Q: The target is putative gem-associated protein 7 from Aspidochirotida: MNPNVNNTDQEDRAFLRRRFLQCLVAQRNEAAVFRMHNGLVVNAKFGTMDIDFLRIHVSALETPMGIVPEAIIRTRDIISFAFPSTP

The starting nanobody, numbered sequentially like the target: QVQLQESGGGLVQAGGSLRLSCAASGSTSGIEDMGWYRQAPGKEREFVATISRGGSTYYADSVKGRFTISRDNAKNTVYLQMNSLKPEDTAVYYCAVEKALSRGSPLYELYWGQGTQVTVSS

Computed backbone of the complex, before any changes:
């Protein structure tokens, strides 16, 4: 149990949100795997997430019909996404 | 294939207004969200506004109350009315369109316009 997970003032929350977006910048062009609510699992290169957290911009989206150069995955349509990045 | 044609950019004094338009043509069946992004020199492209096919809108905090997005579904055209413009709004504005990969698909192709310059002088 960690009762000291700090729910800090508004400046701390903005700082954490900014750090999250900055961590995602480091993942630019990295392979990502998206688990979709409809049961699909899709692979693409991560681009960025819009500041409103509604859209994830990806490239090289793999589909049965080929590679889609630029695509959008809406955050409401995903269960999770992960960067399987190898060691 | 979807082609996007933007218009309406230009030079305007601070406090002024501009109206951007973006018409989509080609294979427009399956277009859902249409919207606008902008990129100022030396900055990352940032979200401005989107509108769904059903008319639901969403705005970046920096433009709320000043910008209004609308669309004409019969013409596959999205508009951005920009009022009370500030020098900080100076950027290349890009139209963006999300088209479902196939009917019922949760995956969307992203199409970009060429961009139109908006310059707000003080």
């Amino acid at each position: 149990m960690n009762p000291n997970v700090n729910n800090t003032d508004q400046e701390d929350r903005a700082f954490l949100r900014r750090r999250f977006l900055q961590c995602l910048v480091a993942q630019r062009n990295e392979a990502a795997v998206f688990r979709m609510h409809n049961g699909l699992v899709v692979n693409a290169k991560f681009g960025t997430m819009d500041i409103d957290f509604l859209r994830i911009h990806v490239s090289a989206l793999e589909t049965p019909m080929g590679i889609v150069p630029e695509a959008i995955i809406r955050t409401r349509d995903i269960i999770s996404f992960a960067f399987p990045s190898t060691p | 294939q979807v082609q996007l044609q933007e218009s309406g950019g230009g030079l305007v004094q601070a406090g002024g207004s501009l109206r951007l338009s973006c018409a989509a043509s080609g294979s427009t069946s399956g277009i859902e969200d249409m919207g606008w992004y902008r990129q100022a020199p030396g900055k990352e492209r940032e979200f401005v506004a989107t509108i769904s096919r059903g008319g639901s809108t969403y705005y970046a905090d920096s433009v709320k109350g000043r910008f209004t997005i609308s669309r004409d579904n019969a013409k596959n055209t999205v508009y951005l009315q920009m009022n009370s413009l500030k020098p900080e709004d100076t950027a290349v504005y890009y139209c963006a369109v999300e088209k479902a990969l196939s009917r019922g698909s949760p995956l969307y192709e992203l199409y970009w316009g060429q961009g139109t310059q908006v310059t707000v002088s003080s």

A: Every structure and binding effect described here comes from prediction, not from laboratory testing.

Q: The first step is E98N+R103P in the binder's CDR3. E98 forms salt bridges with target R55 and R74 and rests against target I72, while R103 has no steady contact. What does this do to affinity?

A: It raises predicted affinity, and this becomes the running best. N98 keeps the I72 contact without the salt bridges, and P103 stays off the target. Proline may stiffen the loop, but neither substitution can be credited alone.

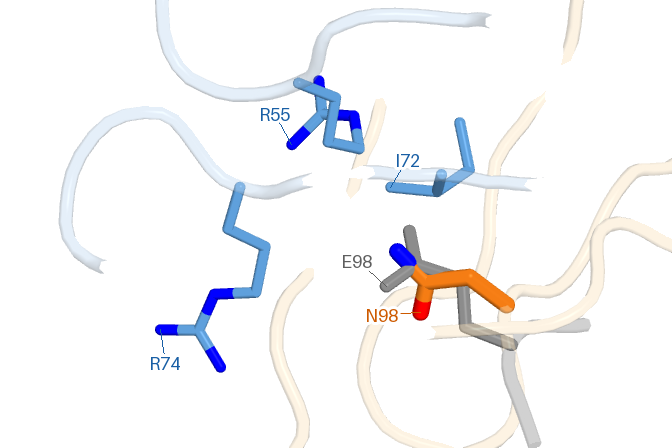
E98N beside target R55, I72 and R74, with the old side chain gray, the new one orange and target residues blue. Throughout, dashed lines are the polar contacts of just the one model drawn; only those that persist from model to model count as bonds in the text.

Q: In CDR3, L107 nestles against target V42, L61 and I73. L110 lies against target H57, E70, A71 and I72, with a backbone hydrogen bond to E70. What is the net effect of L107I+L110W?

A: A large predicted loss, with no reliable binding arrangement. The altered shapes may fit these snug sites poorly.

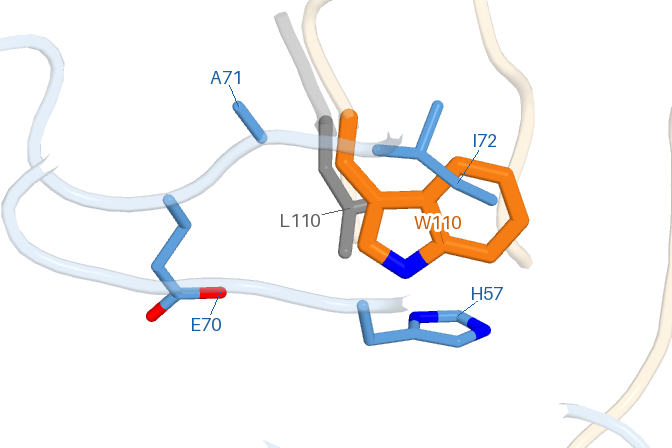
L110W with target H57, E70, A71 and I72.

Q: E32 in CDR1 only grazes target R74, and G104 in CDR3 makes no lasting contact. Is E32K+G104D enhancing, neutral or detrimental?

A: Strongly detrimental in the prediction. Neither new residue holds the target, and binder D33 and T50 lose their interactions with target R55. Lysine may be unwelcome near arginines, or the loop may need glycine's flexibility.

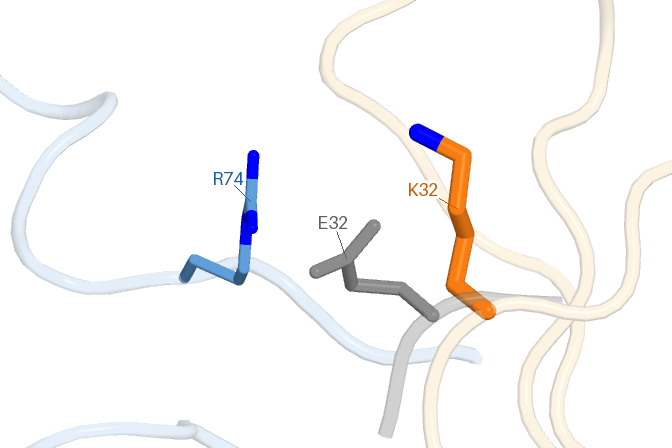
E32K with target R74.

Q: Y58 in CDR2 leans on target D52 and L54, while E109 in CDR3 brushes target V68, E70 and A71. What is the verdict on Y58N+E109R?

A: Favourable; predicted binding goes up, and both are carried forward. R109 settles against V68, N58 only skims its neighbours, and binder D33 loses its salt bridge to target R55. Replacing a negative charge near E70 may help, though the pairing leaves that uncertain.

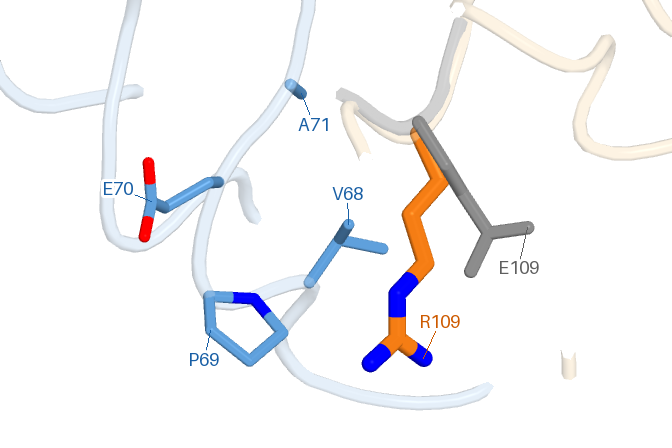
E109R with target V68, P69, E70 and A71.

Q: Does L110Y, replacing the leucine against target H57 and E70 to I72, make a better or worse binder?

A: A much worse one, as modelled, with no dependable placement on the target. The aromatic ring is probably too bulky here.

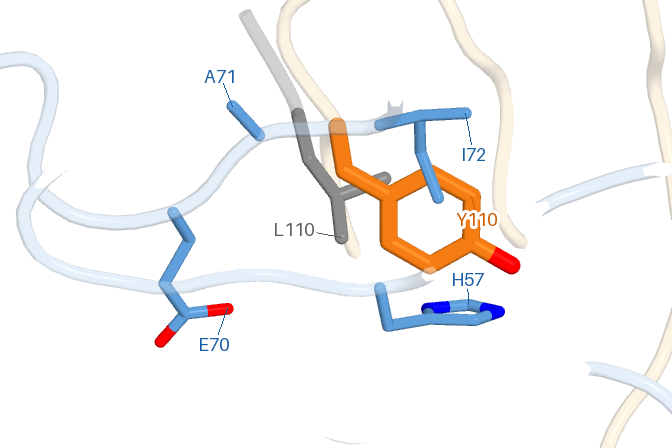
L110Y with target H57, E70, A71 and I72.

Q: What does L107S+L110K do to affinity, replacing the leucines beside target L61 and A71, respectively?

A: It sharply reduces predicted affinity, and no convincing complex emerges. A small polar residue and a charged one likely cannot replace the leucines' hydrophobic packing.

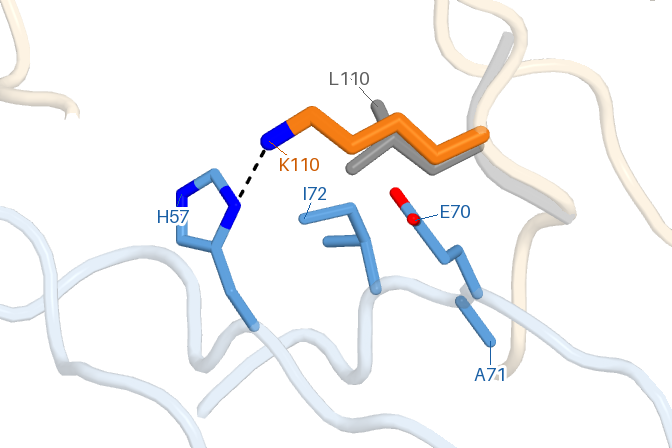
L110K with target H57, E70, A71 and I72.

Q: T50 in CDR2 touches target R55, and N98 touches target I72. What is the net effect of T50D+N98W?

A: A large computed loss, although D50 forms a salt bridge with R55 and W98 contacts R55 and I72. Binder Y37 stops packing against target D50, and binder Y108 loses its hydrogen bond to target R74. The new residues may disturb their neighbours.

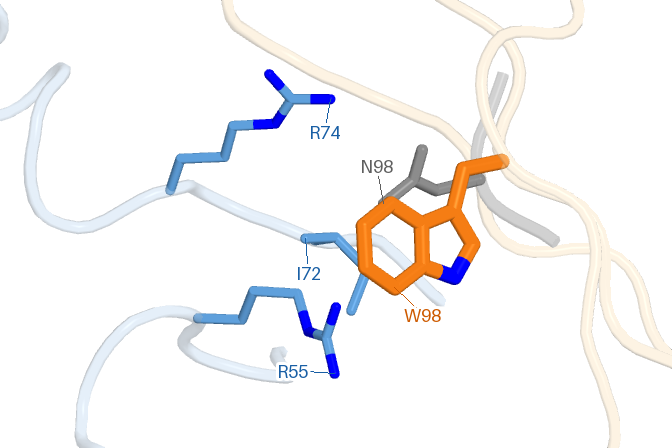
N98W with target R55, I72 and R74.

Q: Y108 in CDR3 pairs its backbone with target I72, lies against I72 and R74, and hydrogen-bonds to R74. L110 sits along the same target strand. How would you classify Y108I+L110Y?

A: Strongly detrimental, with no trustworthy complex predicted. L110Y does that alone, so this says little about Y108I.

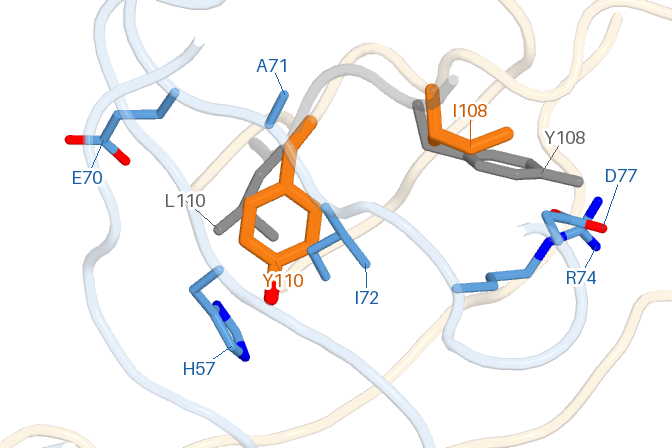
Y108I+L110Y with target H57, E70, A71, I72, R74 and D77.

Q: What is the verdict on Y108I alone, replacing the tyrosine against target I72 and R74?

A: Very unfavourable; predicted binding drops steeply, and the binder's position becomes uncertain. Isoleucine offers neither a flat ring nor a polar group, which probably leaves R74 without a suitable partner.

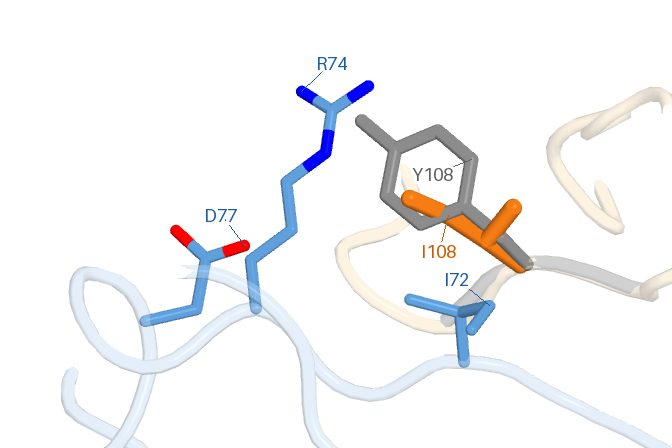
Y108I with target I72, R74 and D77.

Q: Does Y108E, at that same spot beside target R74, give a better or worse binder?

A: A worse one by prediction. E108 keeps the backbone bond to target I72 and forms a salt bridge with R74, as binder D33 now does too, but tyrosine's packing is gone. Charge pairing seems only a partial replacement for the ring.

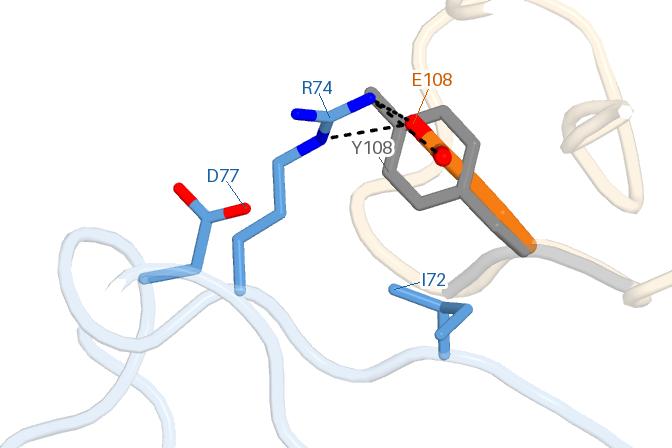
Y108E with target I72, R74 and D77.

Q: What does Y108N+L110D do to affinity, changing both residues that bond to the target backbone at I72 and E70?

A: It greatly reduces expected affinity, leaving no credible bound arrangement. Both side chains are short and polar, so they likely pack poorly, and aspartate may repel E70.

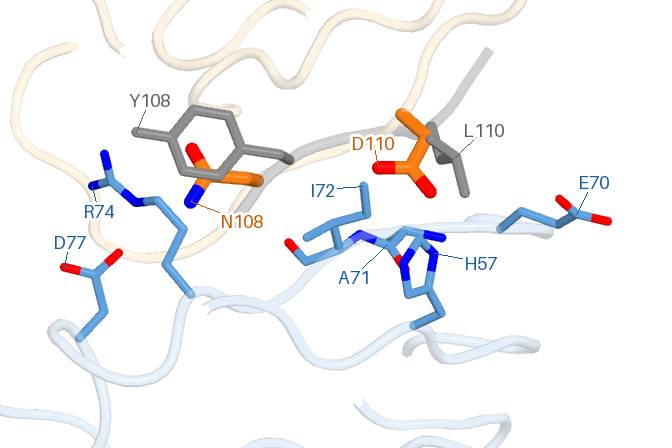
Y108N+L110D with target H57, E70, A71, I72, R74 and D77.

Q: What is the net effect of L107I alone, where leucine meets target V42, L61 and I73?

A: A net loss in predicted binding. I107 reaches the same residues, but binder Y108 stops packing against target I72. Branching closer to the backbone may nudge the loop, suggesting that shape matters as well as hydrophobicity.

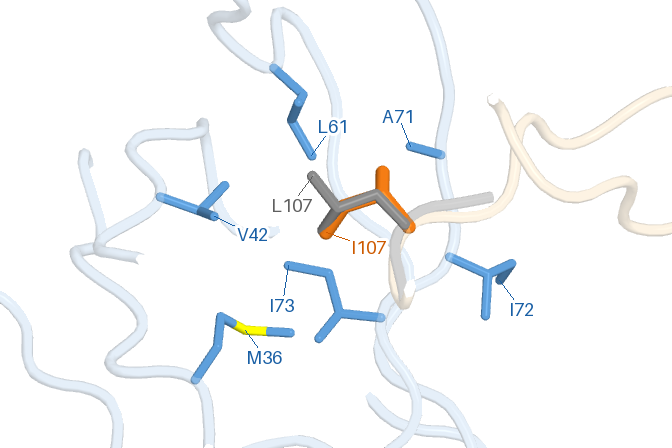
L107I with target M36, V42, L61, A71, I72 and I73.

Q: D33 in CDR1 is now only in glancing contact with target R55. Is D33E enhancing, neutral or detrimental?

A: Enhancing in the prediction, and it joins the running best. E33 also just grazes R55, so its own contacts don't explain the gain. Elsewhere, binder F47 and N58 settle against target R55 and L54, respectively, while binder Y108 loses its packing on target I72.

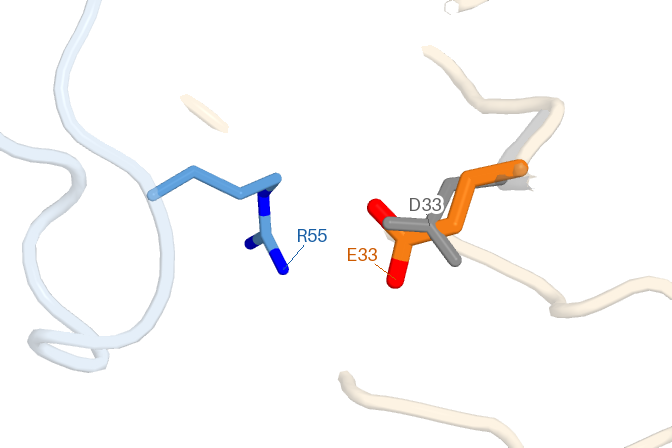
D33E with target R55.

Q: R109 rests on target V68, and L110 on target H57 and E70 to I72. What is the verdict on R109N+L110I?

A: Unfavourable; modelled binding goes down. N109 only brushes the target, and I110 loses the H57 contact and the backbone bond to E70. Binder W112 also loses its hydrogen bond to E70, so the strand pairing probably loosens.

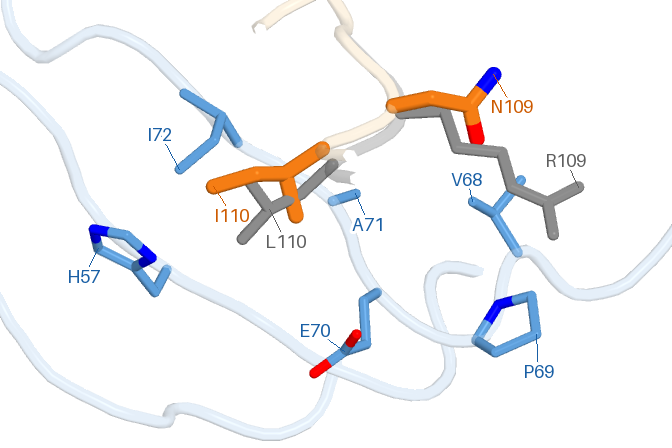
R109N+L110I with target H57, V68, P69, E70, A71 and I72.

Q: N58 touches target L54, and L110 lies between target H57 and the E70 strand. Does N58D+L110E make a better or worse binder?

A: A far worse one, as computed. E110 keeps the backbone bond and hydrogen-bonds to H57, but sits close to E70, while D58 approaches target D52. Like-charge repulsion at either site is a plausible cause.

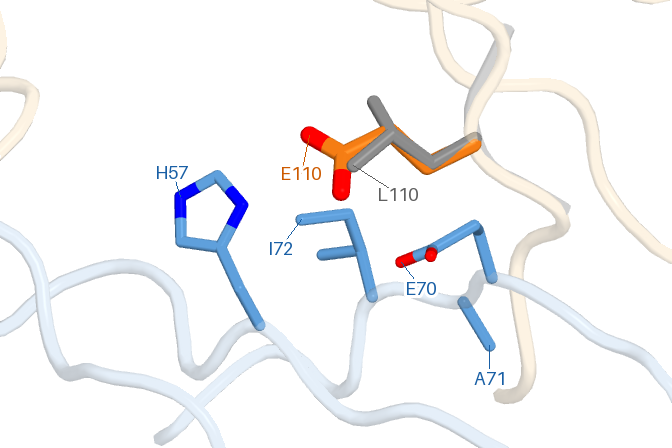
L110E with target H57, E70, A71 and I72.

Q: What does R109L do to affinity, replacing the arginine against target V68?

A: It reduces predicted affinity. L109 still meets V68, but binder L101 loses its contact there. Arginine's reach, or its charge near target E70, may matter, although no salt bridge appears.

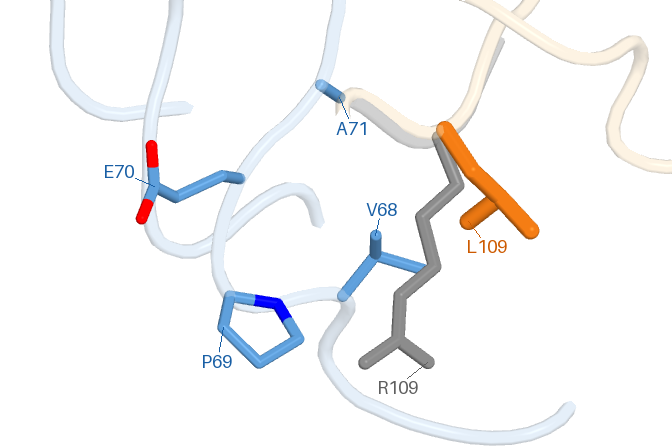
R109L with target V68, P69, E70 and A71.

Q: Which design is best overall?

A: The one carrying D33E+Y58N+E98N+R103P+E109R, which has a confidently modelled interface and is predicted to bind far better than the start: QVQLQESGGGLVQAGGSLRLSCAASGSTSGIEEMGWYRQAPGKEREFVATISRGGSTNYADSVKGRFTISRDNAKNTVYLQMNSLKPEDTAVYYCAVNKALSPGSPLYRLYWGQGTQVTVSS

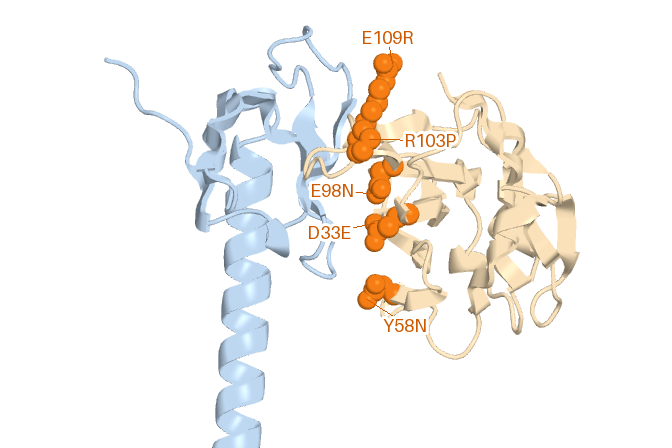
The final complex, target pale blue and binder pale orange, with side chains that differ from the start as orange spheres.

Q: What does this target want from a binder?

A: The predictions favor a CDR3 that pairs with the target's E70 to I72 strand through the backbones of binder positions 108 and 110. They favor leucine at 107 against target V42, L61 and I73, tyrosine at 108 against target R74, arginine at 109 over target V68, and leucine at 110 beside target H57. Glutamate is preferred to aspartate at binder position 33.

Binder framework residues add support, though none was varied: Y37 meets target D50 and H57, E44 pairs with target R28, F47 covers target D50, D52 and R55, and W112 meets target H57 and E70.

The predictions disfavor isoleucine at 107 or 108, aromatic bulk at 110 and, judging from paired substitutions, charge at 110 or acids near target D52 and E70. An added salt bridge is no guarantee of better predicted binding, especially when it costs packing.